Researcher: The starting design is a nanobody against a GyrI-like domain-containing protein from Bacillaceae.

Target: MKHTIVERDAFQVAGIKKEISCDNEDKDIQLLWGEATKSGIADLLVQLNNGQINGLLAIYDNYNETQNTWDYWIATQFHGNVPDELSSFEVPPSRWVVFEVHGLIPEAIENVWKQIDSGWLPSNGYETADIASLEVYKEFYPYHSDSYSEIWVPIR

Starting binder: EVQLQASGGGFVQPGGSLRLSCAASGATDGVIAMGWFRQAPGKEREFVSAINLLFGTTHYYADSVKGRFTISRDNSKNTVYLQMNSLRAEDTATYYCAWILAGSPLGKGRYWGQGTQVTVSS

Computed backbone of the complex, before any changes:
Amino acid sequence: MKHTIVERDAFQVAGIKKEISCDNEDKDIQLLWGEATKSGIADLLVQLNNGQINGLLAIYDNYNETQNTWDYWIATQFHGNVPDELSSFEVPPSRWVVFEVHGLIPEAIENVWKQIDSGWLPSNGYETADIASLEVYKEFYPYHSDSYSEIWVPIR
Amino acid sequence: EVQLQASGGGFVQPGGSLRLSCAASGATDGVIAMGWFRQAPGKEREFVSAINLLFGTTHYYADSVKGRFTISRDNSKNTVYLQMNSLRAEDTATYYCAWILAGSPLGKGRYWGQGTQVTVSS
Repeated sequence: MKHTIVERDAFQVAGIKKEISCDNEDKDIQLLWGEATKSGIADLLVQLNNGQINGLLAIYDNYNETQNTWDYWIATQFHGNVPDELSSFEVPPSRWVVFEVHGLIPEAIENVWKQIDSGWLPSNGYETADIASLEVYKEFYPYHSDSYSEIWVPIR
Repeated sequence: EVQLQASGGGFVQPGGSLRLSCAASGATDGVIAMGWFRQAPGKEREFVSAINLLFGTTHYYADSVKGRFTISRDNSKNTVYLQMNSLRAEDTATYYCAWILAGSPLGKGRYWGQGTQVTVSS
């Protein structure tokens, strides 16, 4: 898989979040994106972005093993005073494996996650850090065969 | 599940027009894009046009159709249309509609309709 290793200092994100169940993950995420689109929050996040990571972020954080849930965010990197309708948190400093994702968004991102989940990191000598993972949507053209997105996996 | 029904294909002479429709039913909450692809015999499926609902609703066209095709949707937002004007022989293909719903990292849903045939011939 095409990838790079980057190191980033801590950074702030702003967005909306929802605790989602792994048992109903697709539906919970679909509804949150619907809310973000209808309310204009997705457009606001694009306008707010002022960090090195350009685009909209899908963020998975705080896995709860007992309830089998994640905190899921639709967010952007933003340093500054966060508007009242948004939440924020700080992503800790970390090294990252940044996977390049090329192709049509649903299938291309899914295929890269399948490869990551099949043990790519340990097979390449990396250990996952216990912080958020990111999907980065830099382009707003998911229907092109050459569409580009990224998956950021934190490593120790 | 989203179910898609494409219609409006047919035979037309060069320079003619057709209007394709794609009606969606089922769970369409979370839709982020809808559009059209086409596939001619012996060729790969290629992008034609899309509406992206993020970032204030943006319309996209492949270079080969720009200025001749227009994508639109109805007020209910459950039907997308492709108005095809100034048709050429190279536009002959099976046309497929697609809808994208946001989903988990293991899968964002892309749903395909059945194809509708467009044939441009003298």

How does it sit?

Modeller: Nothing here is measured; structures and outcomes alike are computer predictions. Numbering runs sequentially along each chain. The binder's CDR3 lies against the target's helices, near Asp26, Trp33 and Trp113. Its CDR2 and framework meet the target loop from Phe140 to Tyr143, while its CDR1 Asp29 forms a salt bridge with target Lys38. This design is our first reference, and each trial is compared with the reference of the moment.

Researcher: How would the swap P105Y, in CDR3, change engagement with the target?

Modeller: It greatly strengthens predicted engagement. The proline rests against target Tyr60 and Trp113. Tyrosine gives up Tyr60, keeps Trp113 and reaches target Pro106, Ile109 and Glu110, so its broad ring probably covers more of this largely nonpolar patch. This becomes the reference.

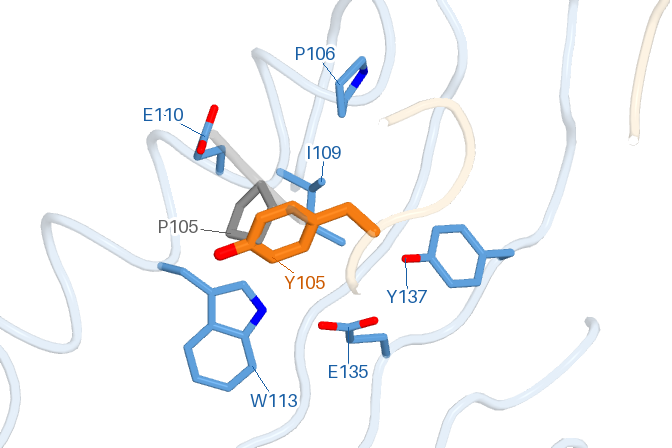
P105Y near target Pro106, Ile109, Glu110 and Trp113, with the old side chain gray, the new one orange and target residues blue. Each close-up shows one of several predicted models, with close polar atoms joined by dashes; the text goes by what most predictions agree on, which may be fewer bonds.

Researcher: What consequence does I32L, in CDR1, have for binding?

Modeller: Predicted binding becomes much weaker. Isoleucine lies against target Phe140, and with leucine the binder cannot be placed reliably. Both are hydrophobic, so the shifted branch may fit poorly among its present neighbours.

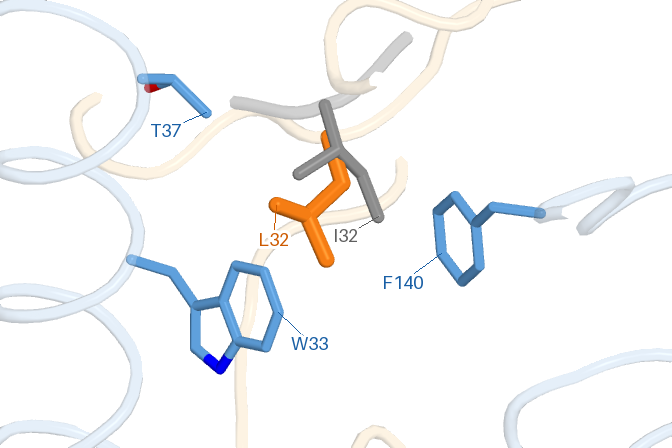
I32L with target Trp33, Thr37 and Phe140.

Researcher: Describe the change in predicted affinity from L53T, in CDR2.

Modeller: Predicted affinity falls. Either residue only grazes target Asp43. Elsewhere, some contacts form while others go, including binder Asn52's with target Pro142. The effect may be indirect, through the loop's shape.

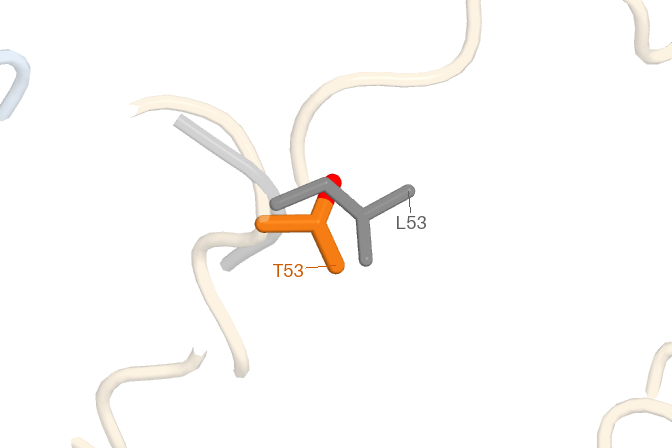
L53T, with no target residue close enough to draw.

Researcher: Would F55N, also in CDR2, make a stronger or weaker candidate?

Modeller: Much weaker, the predictions say. The phenylalanine nestles among target Val46, Leu56 and the stretch from Tyr137 to Phe140. Small, polar asparagine presumably cannot fill that space, and no dependable binding mode remains.

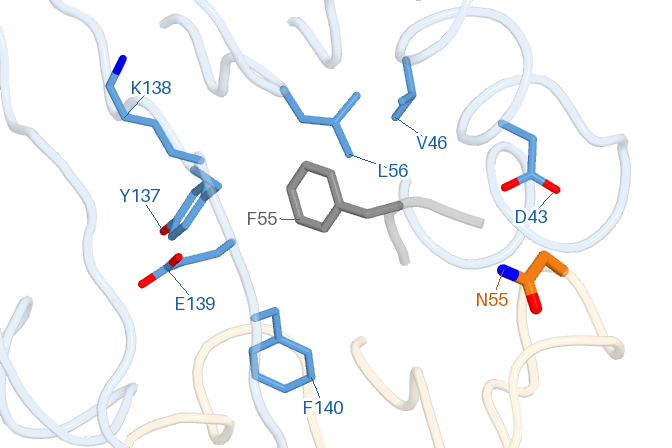
F55N laid onto the earlier pose, with target Val46, Leu56, Tyr137 and Phe140.

Researcher: How would L106K, in CDR3, alter engagement?

Modeller: It sharply weakens modelled engagement. Leucine sits against target Trp33 and Tyr137, whereas lysine only skims target Tyr60 and the whole binder shifts. A charged tip probably suits that aromatic site poorly.

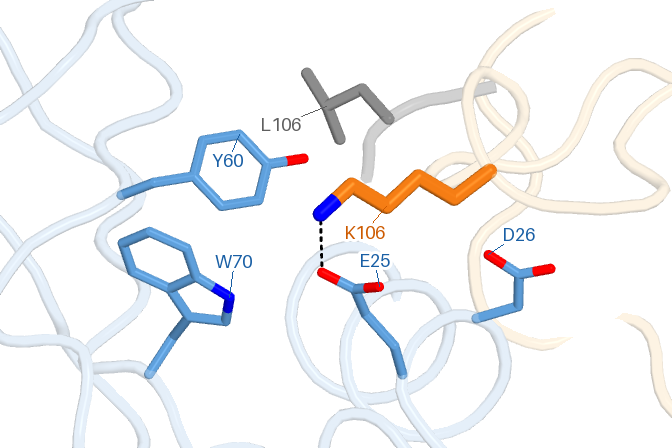
L106K, with the old binder laid onto the new pose, near target Glu25, Asp26, Tyr60 and Trp70.

Researcher: And what does L106F do to binding?

Modeller: Predicted binding becomes far weaker, and the binder's placement is uncertain. Phenylalanine is hydrophobic too, so the site by target Trp33 and Tyr137 seems to require leucine's size and shape as well.

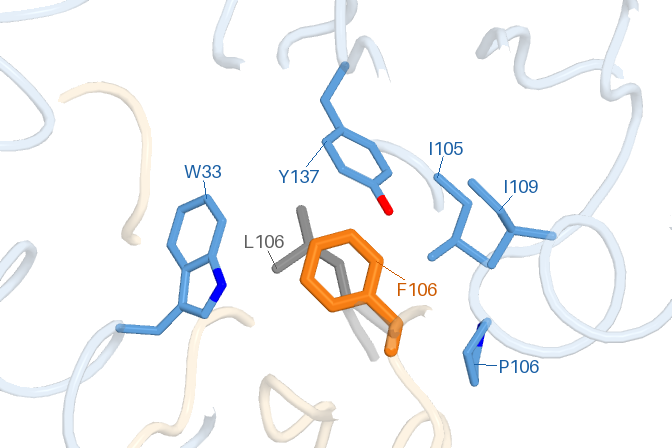
L106F with target Trp33, Ile105 and Tyr137.

Researcher: What happens to predicted affinity with N52T, S104Y and Y105G together?

Modeller: Predicted affinity falls steeply, with no trustworthy pose. In the reference, binder Asn52 hydrogen-bonds to the backbone of target Phe140, binder Ser104 bonds to target Asp26, and binder Tyr105 covers its helical patch. Losing that ring could be costly, but the swaps cannot be judged separately here.

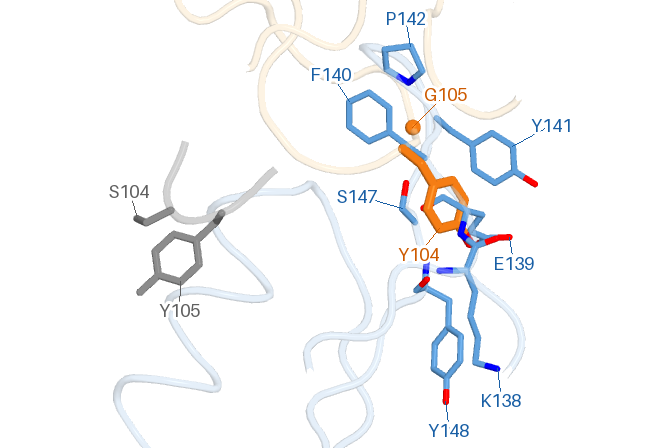
S104Y and Y105G laid onto the earlier pose, with target Phe140, Tyr141 and Pro142 among the residues drawn.

Researcher: Is S104V, alone, a stronger or weaker candidate?

Modeller: Far weaker, by prediction, and it finds no settled position. Serine touches target Glu25 and hydrogen-bonds to Asp26. Valine's side chain cannot donate a hydrogen bond, which probably matters beside these acids.

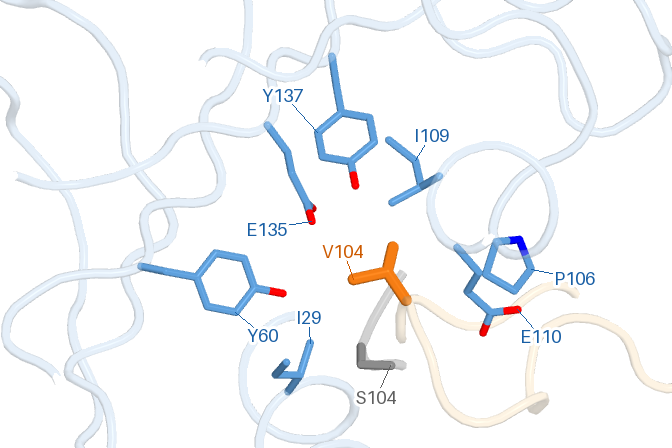
S104V with target Ile29, Tyr60, Glu135 and Tyr137.

Researcher: How would I32F, I100V and G103S together change engagement?

Modeller: They greatly weaken predicted engagement, leaving the pose unresolved. Both isoleucines touch target Phe140, and binder Ile100 also meets target Pro142 and Tyr143. Binder Gly103 brushes target Asp26 and Ile29. Added bulk at binder position 32 or 103 may crowd the interface, though no swap is isolated.

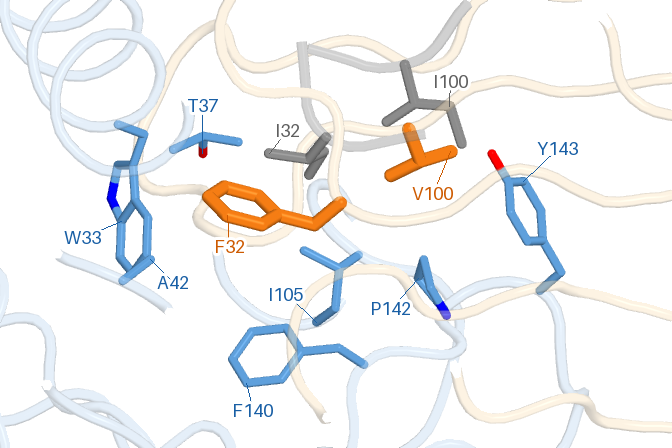
I100V and I32F with target Trp33, Phe140, Pro142 and Tyr143.

Researcher: What follows for binding from A50G, in CDR2?

Modeller: Predicted binding is essentially unchanged. Alanine and glycine each make only glancing contact with target Tyr143, and gains and losses nearby seem to balance. The methyl group appears dispensable, but the reference stays.

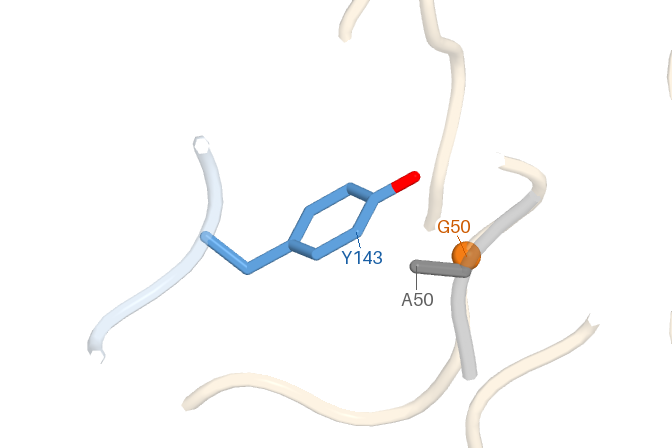
A50G beside target Tyr143.

Researcher: Describe predicted affinity after D29Q, G103F and L106A together.

Modeller: Predicted affinity drops sharply, and no credible pose emerges. The swaps remove binder Asp29's charge opposite target Lys38, put a ring where glycine skirts target Asp26, and trim the leucine against target Trp33 and Tyr137. Any of these could contribute.

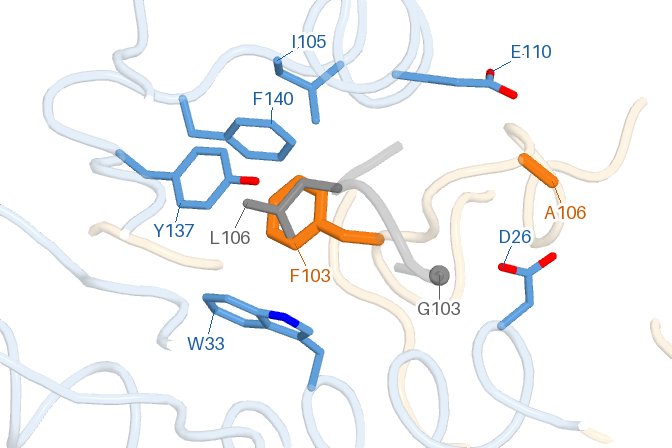
G103F and L106A with target Asp26, Trp33, Tyr137 and Phe140.

Researcher: Would L54V, in CDR2, be a stronger or weaker candidate?

Modeller: Weaker, the predictions suggest. Leucine spans target Trp33 and Phe140, while the shorter valine keeps only Trp33. Reaching both rings seems to matter, despite new contacts from CDR3.

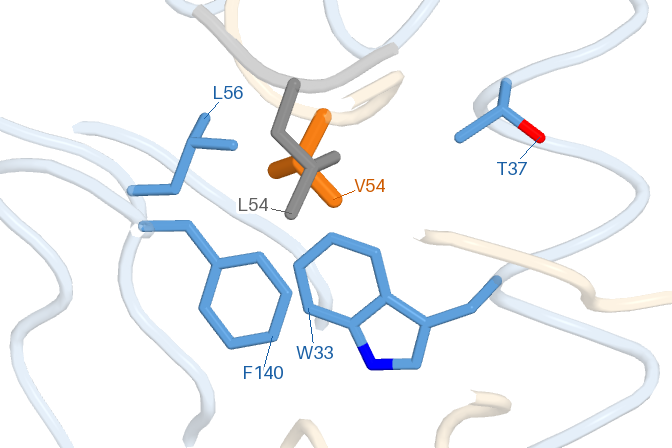
L54V with target Trp33, Thr37, Leu56 and Phe140.

Researcher: How would T28Q, in CDR1, affect engagement?

Modeller: It weakens predicted engagement. Threonine lightly touches target Gln30, and glutamine finds no lasting partner. The neighbouring binder Ala27 loses its backbone hydrogen bond to that same Gln30, so threonine may help position the loop.

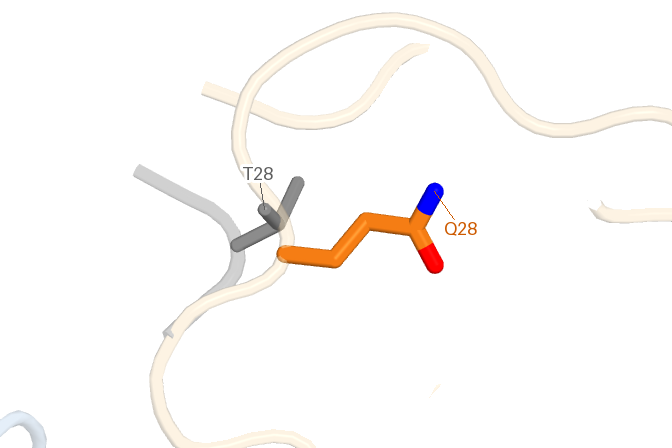
T28Q, with no target residue near enough to draw.

Researcher: What consequence do I32L, I100A and S104R together have for binding?

Modeller: Predicted binding becomes stronger. Arginine keeps serine's backbone bond to target Asp26, adds salt bridges to target Glu25 and Glu135, and hydrogen-bonds to target Tyr60. A long, positive side chain plausibly suits this acidic area, although the gain belongs to the combination. Binder Ala100 lets go of target Phe140, while binder Leu32 touches it. Since I32L is unfavorable alone, the smaller alanine may be making room for it. The reference takes all three swaps.

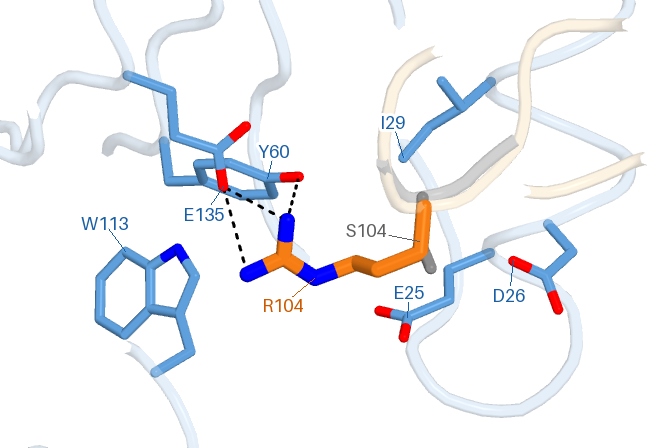
S104R with target Glu25, Asp26, Tyr60 and Glu135.

Researcher: How does predicted affinity respond to A98I, at the base of CDR3?

Modeller: Predicted affinity holds about steady. Both residues lean on target Tyr143. Binder Gly107 gains a backbone bond to that tyrosine, while binder Arg104 loses one to target Tyr60. The extra bulk seems tolerated without benefit, so alanine stays.

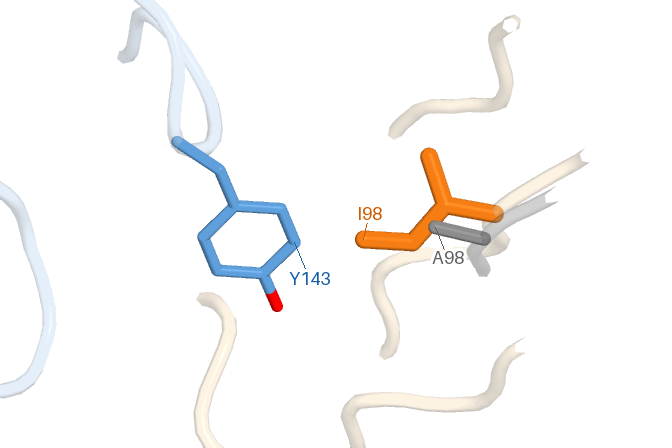
A98I beside target Tyr143.

Researcher: Does K108T, in CDR3, give a stronger or weaker candidate?

Modeller: A much weaker one, as modelled. Lysine forms a salt bridge with target Asp26, whereas threonine touches target Pro106 instead. Binder Arg104 also loses its backbone bonds to target Asp26 and Tyr60, suggesting that the charge pair steadies the loop.

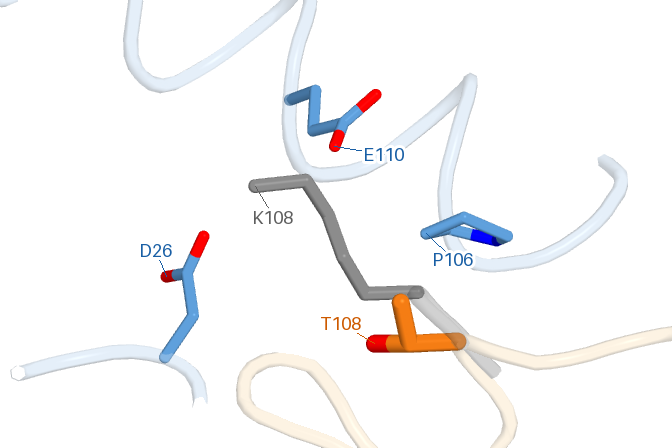
K108T with target Asp26, Pro106 and Glu110.

Researcher: How would N52T, by itself in CDR2, change engagement?

Modeller: It strengthens predicted engagement. Asparagine's hydrogen bond to the backbone of target Phe140 gives way to threonine resting against target Tyr141, which binder Phe47 now reaches too. Binder Arg104 also replaces Tyr105 against target Trp113. Closer nonpolar contact may outweigh the lost bond, and the earlier combined loss with N52T more likely reflects its companion swaps. This becomes the reference.

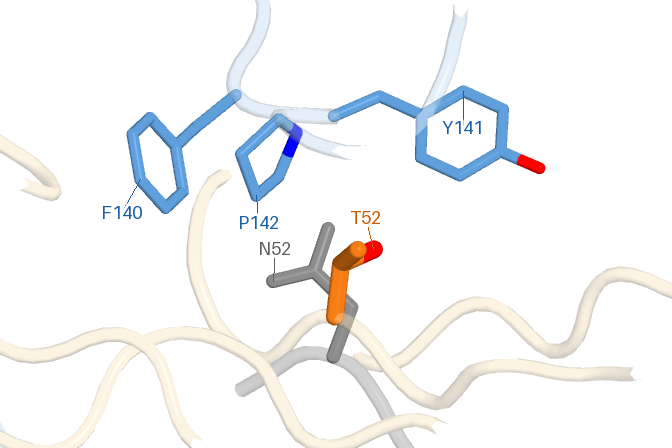
N52T with target Phe140, Tyr141 and Pro142.

Researcher: What do G30S, R104Y and Y105S together mean for binding?

Modeller: Predicted binding becomes far weaker, with no reliable placement. Binder Gly30 lies close to target Trp33 and Gly34, perhaps leaving little room for serine. The other swaps remove the arginine paired with target Glu135 and the ring against target Pro106 and Ile109. Their separate effects are unknown.

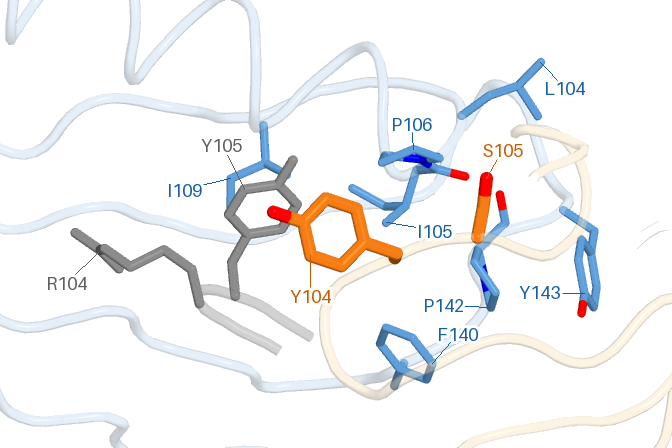
R104Y and Y105S laid onto the earlier pose, with target Ile105, Pro106, Ile109 and Phe140.

Researcher: Which design is best overall?

Modeller: The one carrying I32L, N52T, I100A, S104R and P105Y. It is predicted to bind far better than the start, with a confidently modelled interface.

Final binder: EVQLQASGGGFVQPGGSLRLSCAASGATDGVLAMGWFRQAPGKEREFVSAITLLFGTTHYYADSVKGRFTISRDNSKNTVYLQMNSLRAEDTATYYCAWALAGRYLGKGRYWGQGTQVTVSS

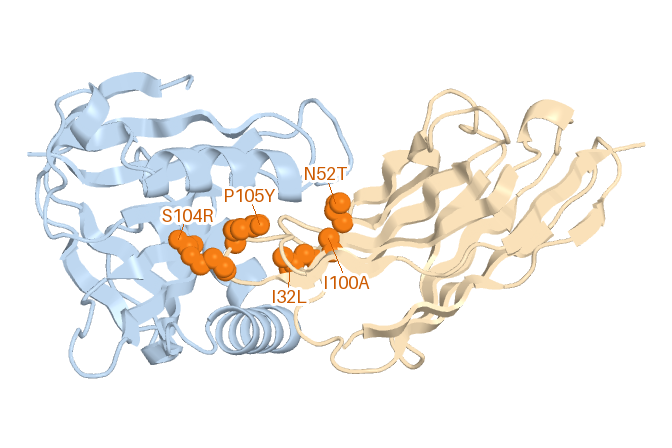
The final complex, with the target pale blue, the binder pale orange and side chains that differ from the start as orange spheres.

Researcher: What does this target want from a binder?

Modeller: The predictions favor well-fitted hydrophobic side chains alongside complementary charges. On the hydrophobic side, binder Tyr105 covers target Pro106 and Ile109, binder Phe55 sits by target Val46 and Leu56, and binder Leu54 and Leu106 each span target Trp33 and Phe140. Binder Thr52 suits target Tyr141, while binder positions 50 and 98 allow some variation around target Tyr143.

For the acidic area, the predictions favor binder Lys108 opposite target Asp26, and binder Arg104 opposite target Glu135, the latter supported only together with binder Leu32 and Ala100.

They argue against shortening binder Leu54, making Phe55 small and polar, giving position 106 a charge or a ring, putting valine at 104, removing the charge at 108, or introducing Leu32 on its own. Even binder Thr28 and Leu53, which hardly meet the target, appear worth keeping.